# Designing a minibinder against a bacterial thioredoxin family protein

Target, a bacterial thioredoxin family protein: MQVQSTMLPLGTLAPDFELPDMHLLSGIQSFQDLKGEQGTWIMFWCNHCPFVRHIQSVVIQRAQYYIDQGIGVIAISSNDAGQFPEDGPQAMKVWAQTHAYPFPYLYDASQNIARAYQAACTPDFYLFDANDRCVYRGRFDASTPHNEVSVTGIDLCTAIDQLLEGQVLDTDQYPSIGCNIKWRAVTESS

Starting binder: MEPREIEREYLERQYEILREIIKEIRKLIEKSSGNPEKLYELYKARYAARIAARAVKRALKRMEE

A model of the two together, with the target as the first chain:
């Protein structure tokens, strides 16, 4: 259930996608449609994960701040909605509206986008520069539901601030810890 | 002024207008704390304006080719 992120290699060109947005924009959205002029923050996300819920209010506040500075912010849920309907597209729509998400909330039904990003858990964070190259991936901060560390977003936000200031980003970055992505069961025909 | 320079100035002005619209939407968002239904509509408007601004910026870039 609890896993670490796999840490997509720095410099990776952002995998493109065509996924439906359940929240702001209705219809199919691509990375090229949603990327920010100054960079792009992608996170793997879901409704039910206690690690996501633990950081959600601060993530929303920080996302709002950076959207105003030209960062594109995108949440993606790849969890199997058949087994976990609370993470499915209808629940995503209700949840995002209830919590006033300032960003689109994309549904990765095939789970191919999670695989392309090498995503293993929720939450997991990715920052791409203006040339669509990965410059940060991993945790929001060191806070978990079970430790006494305050939720601040320091790890991700320091990376975004460095990007916006044209600085070289620190490469000492730490994996995210969260709930495993709920993959569809691999059923053998028999 | 050459026709190409007039077009460039027009597109630059449209980009500036879109940036001002985004700035005004931000002010409305700040005043809408605690109203999720209003915030939902304002976030949609800001996102649409951002997409439009990016398209204008890309059109300007292609004029430099």
């Amino acid at each position: 259930m609890q896993v670490q992120s796999t840490m997509l290699p720095l410099g990776t060109l952002a995998p493109d996608f065509e996924l439906p947005d359940m929240h702001l924009l209705s219809g199919i959205q691509s990375f090229q449609d949603l990327k920010g002029e100054q960079g792009t923050w992608i996170m793997f996300w879901c409704n039910h994960c206690p690690f996501v819920r633990h950081i959600q209010s601060v993530v929303i506040q920080r996302a709002q701040y950076y959207i105003d500075q030209g960062i594109g912010v995108i949440a993606i849920s790849s969890n199997d909605a058949g087994q976990f309907p609370e993470d499915g597209p209808q629940a995503m729509k209700v949840w995002a509206q209830t919590h006033a998400y300032p960003f689109p909330y994309l549904y990765d039904a095939s789970q191919n986008i999670a695989r392309a990003y090498q995503a293993a858990c929720t939450p997991d964070f990715y920052l791409f520069d203006a040339n669509d190259r990965c410059v940060y991936r991993g945790r929001f901060d060191a806070s978990t539901p079970h430790n006494e560390v305050s939720v601040t977003g320091i790890d991700l936000c320091t990376a975004i601030d460095q990007l916006l200031e044209g600085q070289v980003l620190d490469t000492d970055q730490y994996p995210s810890i969260g709930c495993n992505i709920k993959w569809r069961a691999v059923t053998e025909s028999s | 002024m050459e026709p190409r320079e007039i077009e460039r100035e027009y597109l630059e002005r449209q980009y500036e207008i879109l940036r001002e619209i985004i700035k005004e939407i931000r002010k409305l968002i700040e005043k809408s704390s605690g109203n999720p239904e209003k915030l939902y509509e304002l976030y949609k408007a800001r996102y649409a304006a951002r997409i439009a601004a990016r398209a204008v910026k890309r059109a300007l870039k292609r004029m430099e080719e």

All structures and outcomes here were computed rather than measured, with each substitution's effect inferred from a predicted complex.

## The contact face of helix 2

In trial 1, the I29N/Y47K/R54N/R58H variant showed greatly reduced predicted binding. Binder Y47 had rested against target L25, L34 and P104, while binder R54 had hydrogen-bonded to the backbone of target K35. The variant could not be placed reliably on the target. A charged lysine plausibly suited the hydrophobic patch poorly, although the other substitutions could have contributed.

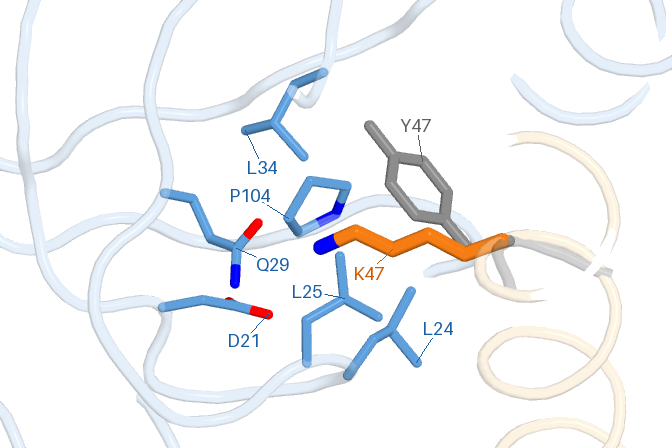
Y47K, laid onto the earlier design's pose near target L24, L25, L34 and P104, with the old side chain gray, the new one orange and target residues blue. Dashes in these pictures mark polar contacts in a single prediction; the discussion ignores those that don't recur across predictions.

Trial 2 introduced R46Y/R54L, and the predicted verdict was impaired binding. Binder R46 had formed a hydrogen bond with target Q64 and a salt bridge with D68. Tyrosine stayed against target I67 and bonded to its backbone, but kept neither of those links. Binder L54 only grazed target Q32, D33 and K35. New hydrogen bonds elsewhere apparently did not make up the loss.

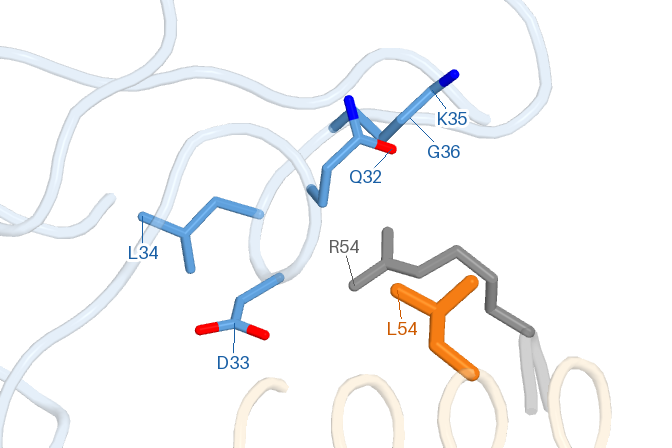
R54L beside target residues Q32 to G36.

Where R46H/K57M was made, in trial 3, predicted affinity slipped. No dependable bound structure emerged. Binder K57 had hardly reached target E37, so the likelier cause lay at position 46, where the shorter, mostly neutral histidine would be a poor partner for target D68.

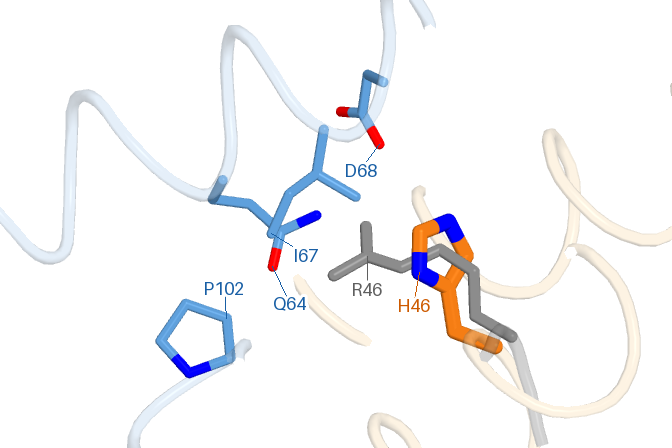
R46H with target Q64, I67, D68 and P102.

With Y40K/Y43L/R46I/Y47E in place, the trial 4 binder was predicted to fall far below the current lead, still the starting design. Its position on the target was uncertain. The three tyrosines had covered a largely nonpolar surface that included target L24, L25, Y101, P102 and P104. Replacing them, two with charged residues, while also removing binder R46 probably dismantled much of the interface.

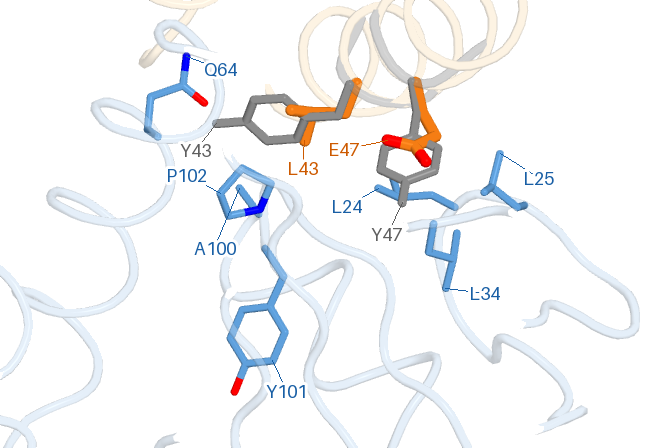
Y43L and Y47E, laid onto the earlier design's pose near target L24, L25, L34, Y101 and P102.

Trial 5 tested R54A alone, and the binder was predicted to be much tighter, making it the current lead. Alanine gave up the hydrogen bond to target K35 and only brushed K35 and E37. Meanwhile helix 1 gained contacts: binder Y15 settled against target E37, and binder R19 and I22 reached target D68. Removing a bulky side chain may have let the whole binder seat better, which was apparently worth more than the lost bond.

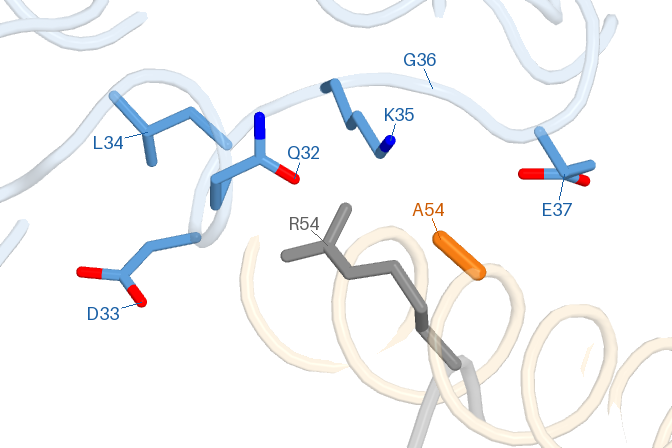
R54A beside target residues Q32 to E37.

## Helix 1 and its neighbours on helix 2

Relative to the current lead, I22Y/R46Y in trial 6 was predicted to strongly disfavor complex formation. Binder position 22 traded its contact with target D68 for a hydrogen bond to E37. Binder Y46 still lay against target I67 but lost the arginine's links to Q64 and D68. Both substitutions thus withdrew a partner from the same target aspartate, a plausible reason for the decline.

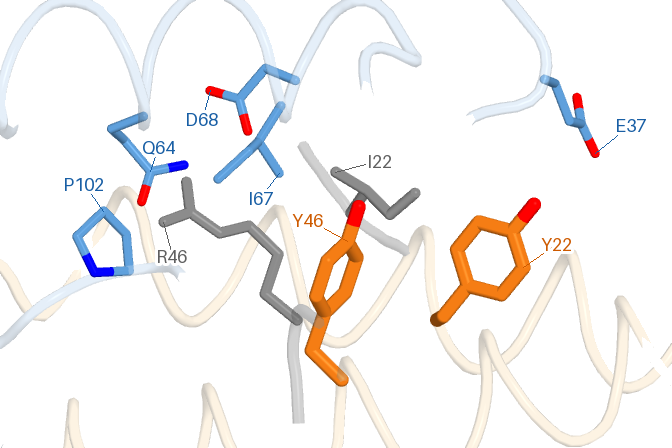
R46Y and I22Y with target E37, Q64, I67 and D68.

In trial 7, the Y15F/I22L/I51L/A54V variant showed reduced binding in the prediction. Lacking a hydroxyl, binder F15 could not hydrogen-bond to target E37, and binder L22 no longer held against D68. Binder position 51 left target L25, while V54 only skimmed E37. These chemically conservative substitutions together shed several contacts, and none could be blamed individually.

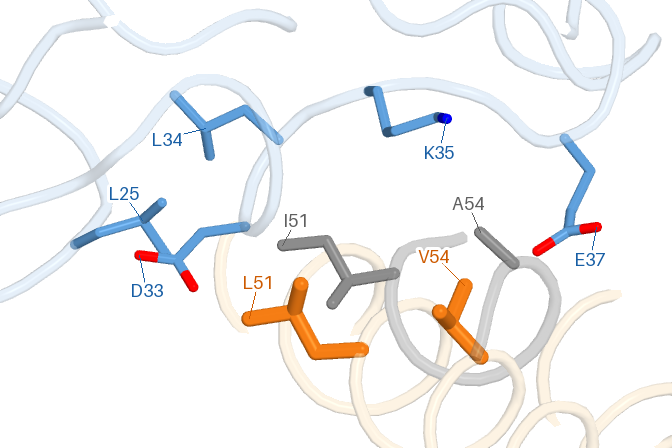
I51L and A54V near target L25, D33, L34, K35 and E37.

Trial 8 introduced Y47L, for which the predicted verdict was essentially no change, so the current lead stayed. In that design, binder Y47 touched target I67, F103 and P104 and hydrogen-bonded to the backbone of V73. Leucine instead nestled among target L24, L25, L34 and P104. The position seemed to need hydrophobic bulk more than a ring or hydroxyl.

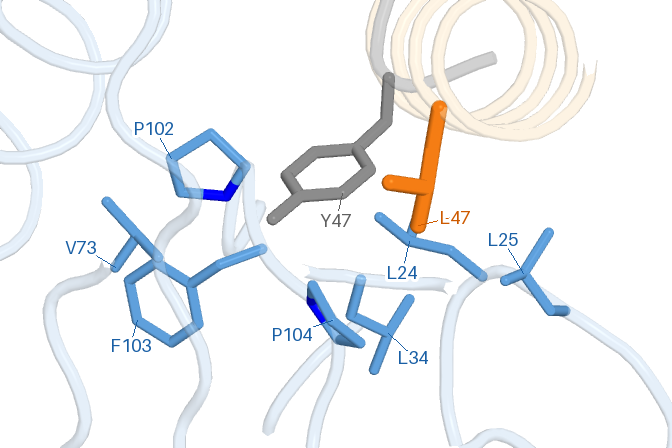
Y47L among target L24, L25, L34, V73, F103 and P104.

Where A54L was made, in trial 9, predicted affinity dropped sharply. Leucine made only glancing contact with target Q32, D33 and K35, and binder R19 and I22 lost hold of target D68. Those helix 1 contacts had also vanished harmlessly in trial 8, so they were an incomplete explanation. Since leucine, like alanine, is uncharged, the benefit of R54A probably came from small size more than from removing a charge.

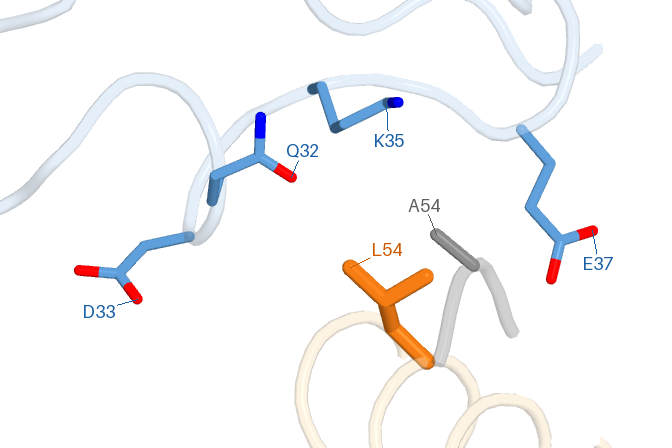
A54L near target Q32, D33, K35 and E37.

With R26E/K61Q in place, the trial 10 binder was predicted to underperform the current lead by a wide margin. Binder R26 had formed a salt bridge with target D68 and a hydrogen bond to the backbone of Q64. Glutamate lost both and set a negative charge beside the aspartate. Binder K61 had been marginal to the interface, so repulsion at position 26 was the more likely cause.

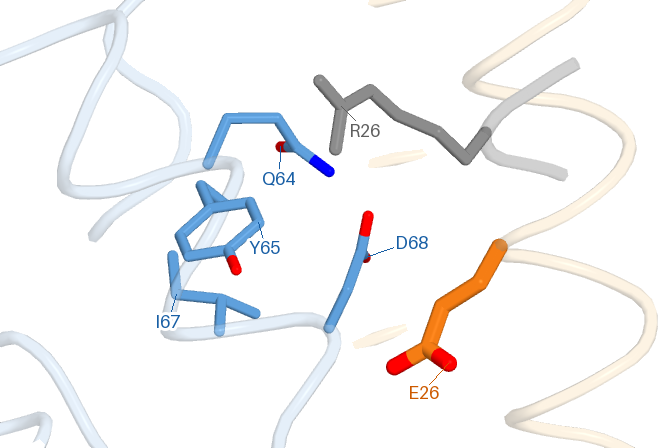
R26E with target Q64, Y65, I67 and D68.

## The hydrophobic patch and its rim

Trial 11 combined Y43F/A48Q, giving a binder predicted to be tighter, which became the current lead. Binder F43 kept the ring contacts with target L24, A100, Y101 and P102 but lost the hydrogen bond to Q64, against which binder R46 now lay. Binder Q48 just reached target L25. A plain aromatic ring may have suited this mostly nonpolar site, though the trial did not separate the two substitutions.

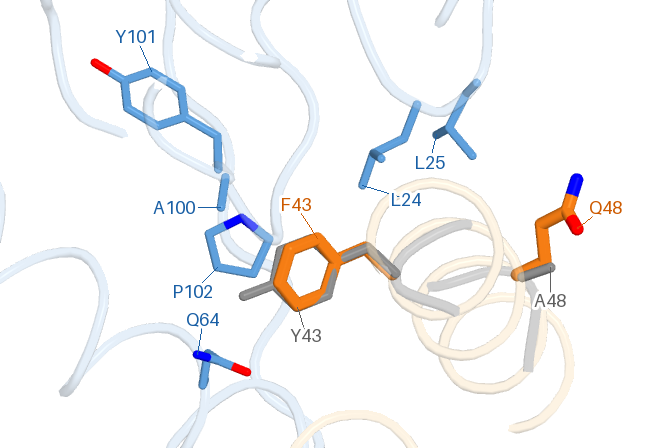
Y43F and A48Q with target L24, L25, Q64, A100, Y101 and P102.

Relative to the current lead, R50H/A54N in trial 12 seemed, by prediction, to disfavor the complex. Binder H50 preserved the arginine's hydrogen bonds to the backbone of target L34 and K35 but lost contact with I67 and G72. Binder A54 had fitted against target G36 and E37, whereas asparagine bonded to the backbone of D33 and K35. The added bonds brought no net gain, consistent with a preference for a small residue at 54.

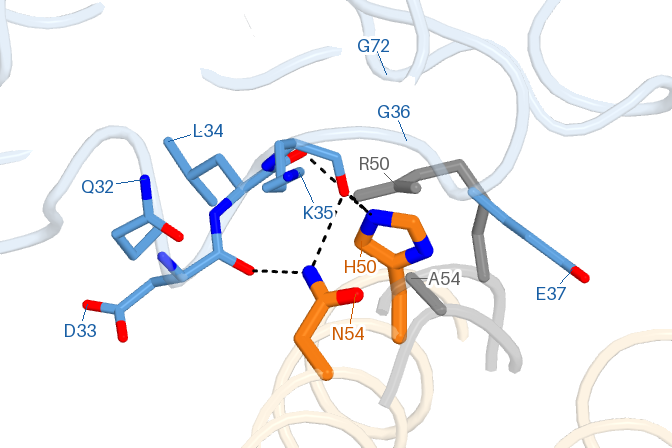
R50H and A54N near target Q32 to E37 and G72.

In trial 13, the R26A/K31A/F43Y/R62E variant showed weaker predicted binding. Alanine at binder position 26 removed the salt bridge with target D68. Binder Y43 touched the same residues as phenylalanine had, and positions 31 and 62 stayed clear of the target. The missing salt bridge was the most visible explanation, although the restored hydroxyl could also have mattered.

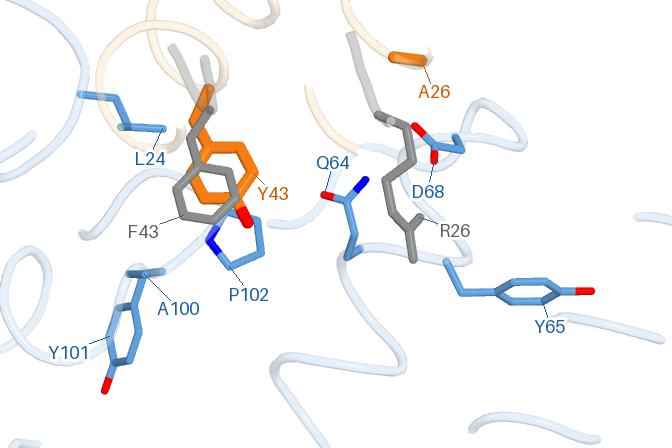
F43Y and R26A with target L24, Q64, D68, Y101 and P102.

Trial 14 introduced E30R/Y40I/Y47L/I51V, and the predicted verdict was improvement, so this variant became the current lead. Binder I40 gave up a hydrogen bond to the backbone of target H23 and lay against H23, Q97 and A100. Binder L47 again sat among target L24, L25, L34 and P104, and V51 met D33. The unchanged binder R58 gained a salt bridge with target D33 and a hydrogen bond to the backbone of Q32.

Binder R30 made no lasting contact, but it replaced a glutamate that had approached target D68 in several earlier variants, and so may have eased repulsion. Y47L alone had been neutral in an earlier background, suggesting that the gain came from the other substitutions or from the combination.

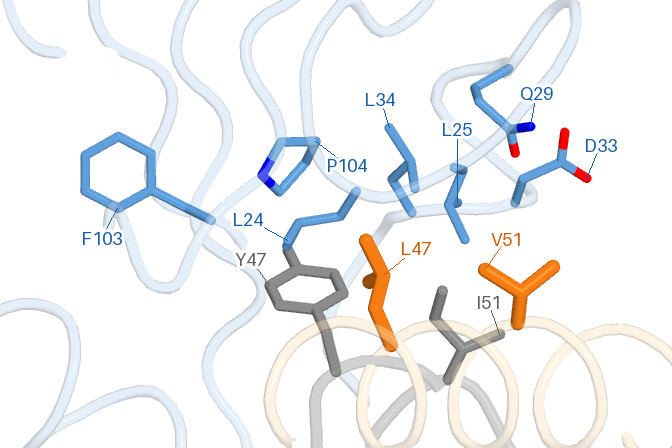
Y47L and I51V near target L24, L25, D33, L34 and P104.

## The edges of the interface

Where K38E was made, in trial 15, predicted affinity was preserved, and the current lead stayed. Neither residue at binder position 38 engaged the target, which probably explained why a full charge reversal mattered so little.

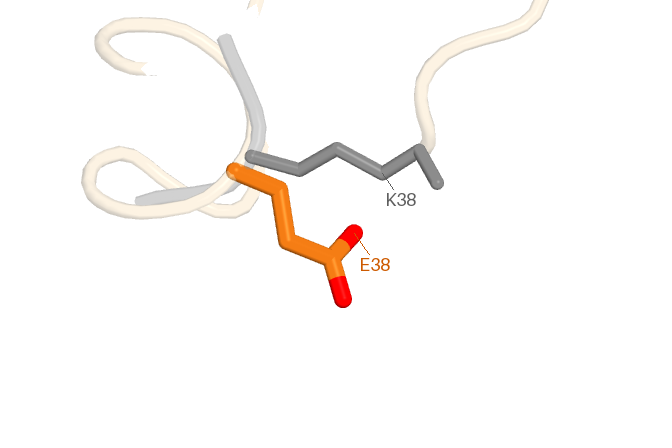
K38E, with no target residue close enough to be drawn.

With R50H/A53R in place, the trial 16 binder was predicted to match the current lead and did not replace it. Binder R50 had by then only skirted target I67 and G70. Histidine hydrogen-bonded to the backbone of target K35, and binder R53 formed a salt bridge with E37. The new contacts did not explain the flat outcome, though exposed polar pairs often gain little over their interactions with water.

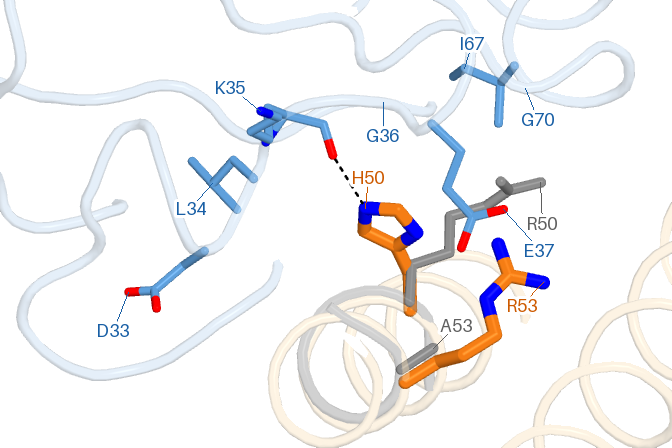
R50H and A53R near target K35, E37, I67 and G70.

## The complete interface

The best design overall came from trial 14. It carried E30R/Y40I/Y43F/Y47L/A48Q/I51V/R54A and was predicted to bind far better than the starting design, with a confidently modelled interface.

Final binder: MEPREIEREYLERQYEILREIIKEIRKLIRKSSGNPEKLIELFKARLQARVAAAAVKRALKRMEE

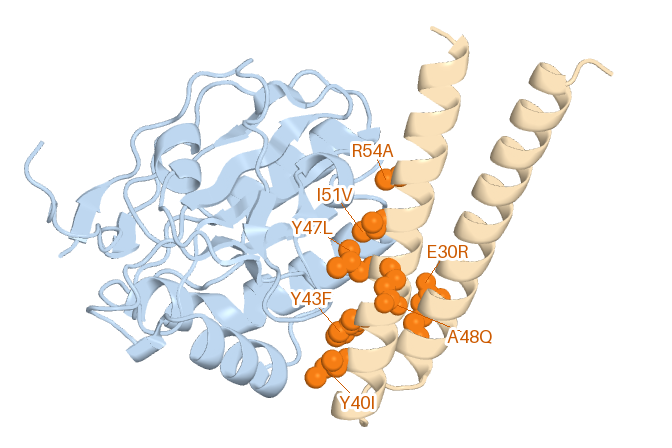
The final complex, with the target pale blue, the binder pale orange and side chains that differ from the start shown as orange spheres.

The predictions favored a hydrophobic centre on helix 2. Binder F43 covered target L24, Y101 and P102, L47 met L24, L25, L34 and P104, and I40 lay against H23, Q97 and A100. Either tyrosine or leucine served at position 47, whereas variants with a charge there fared very poorly, albeit alongside other substitutions.

Around that centre, the predictions favored positive charges facing the target's acidic residues. Binder R26 and R46 both paired with target D68, and every variant that replaced either ranked lower, though neither was changed alone. At the rim, binder Y15 and K57 engaged target E37, and binder R58 paired with D33.

The clearest single preference was for alanine at binder position 54, beside target K35 to E37. The predictions argued against bulk there, against negative charge near target D68 or in the hydrophobic patch, and against assuming that an extra hydrogen bond or salt bridge would improve the fit.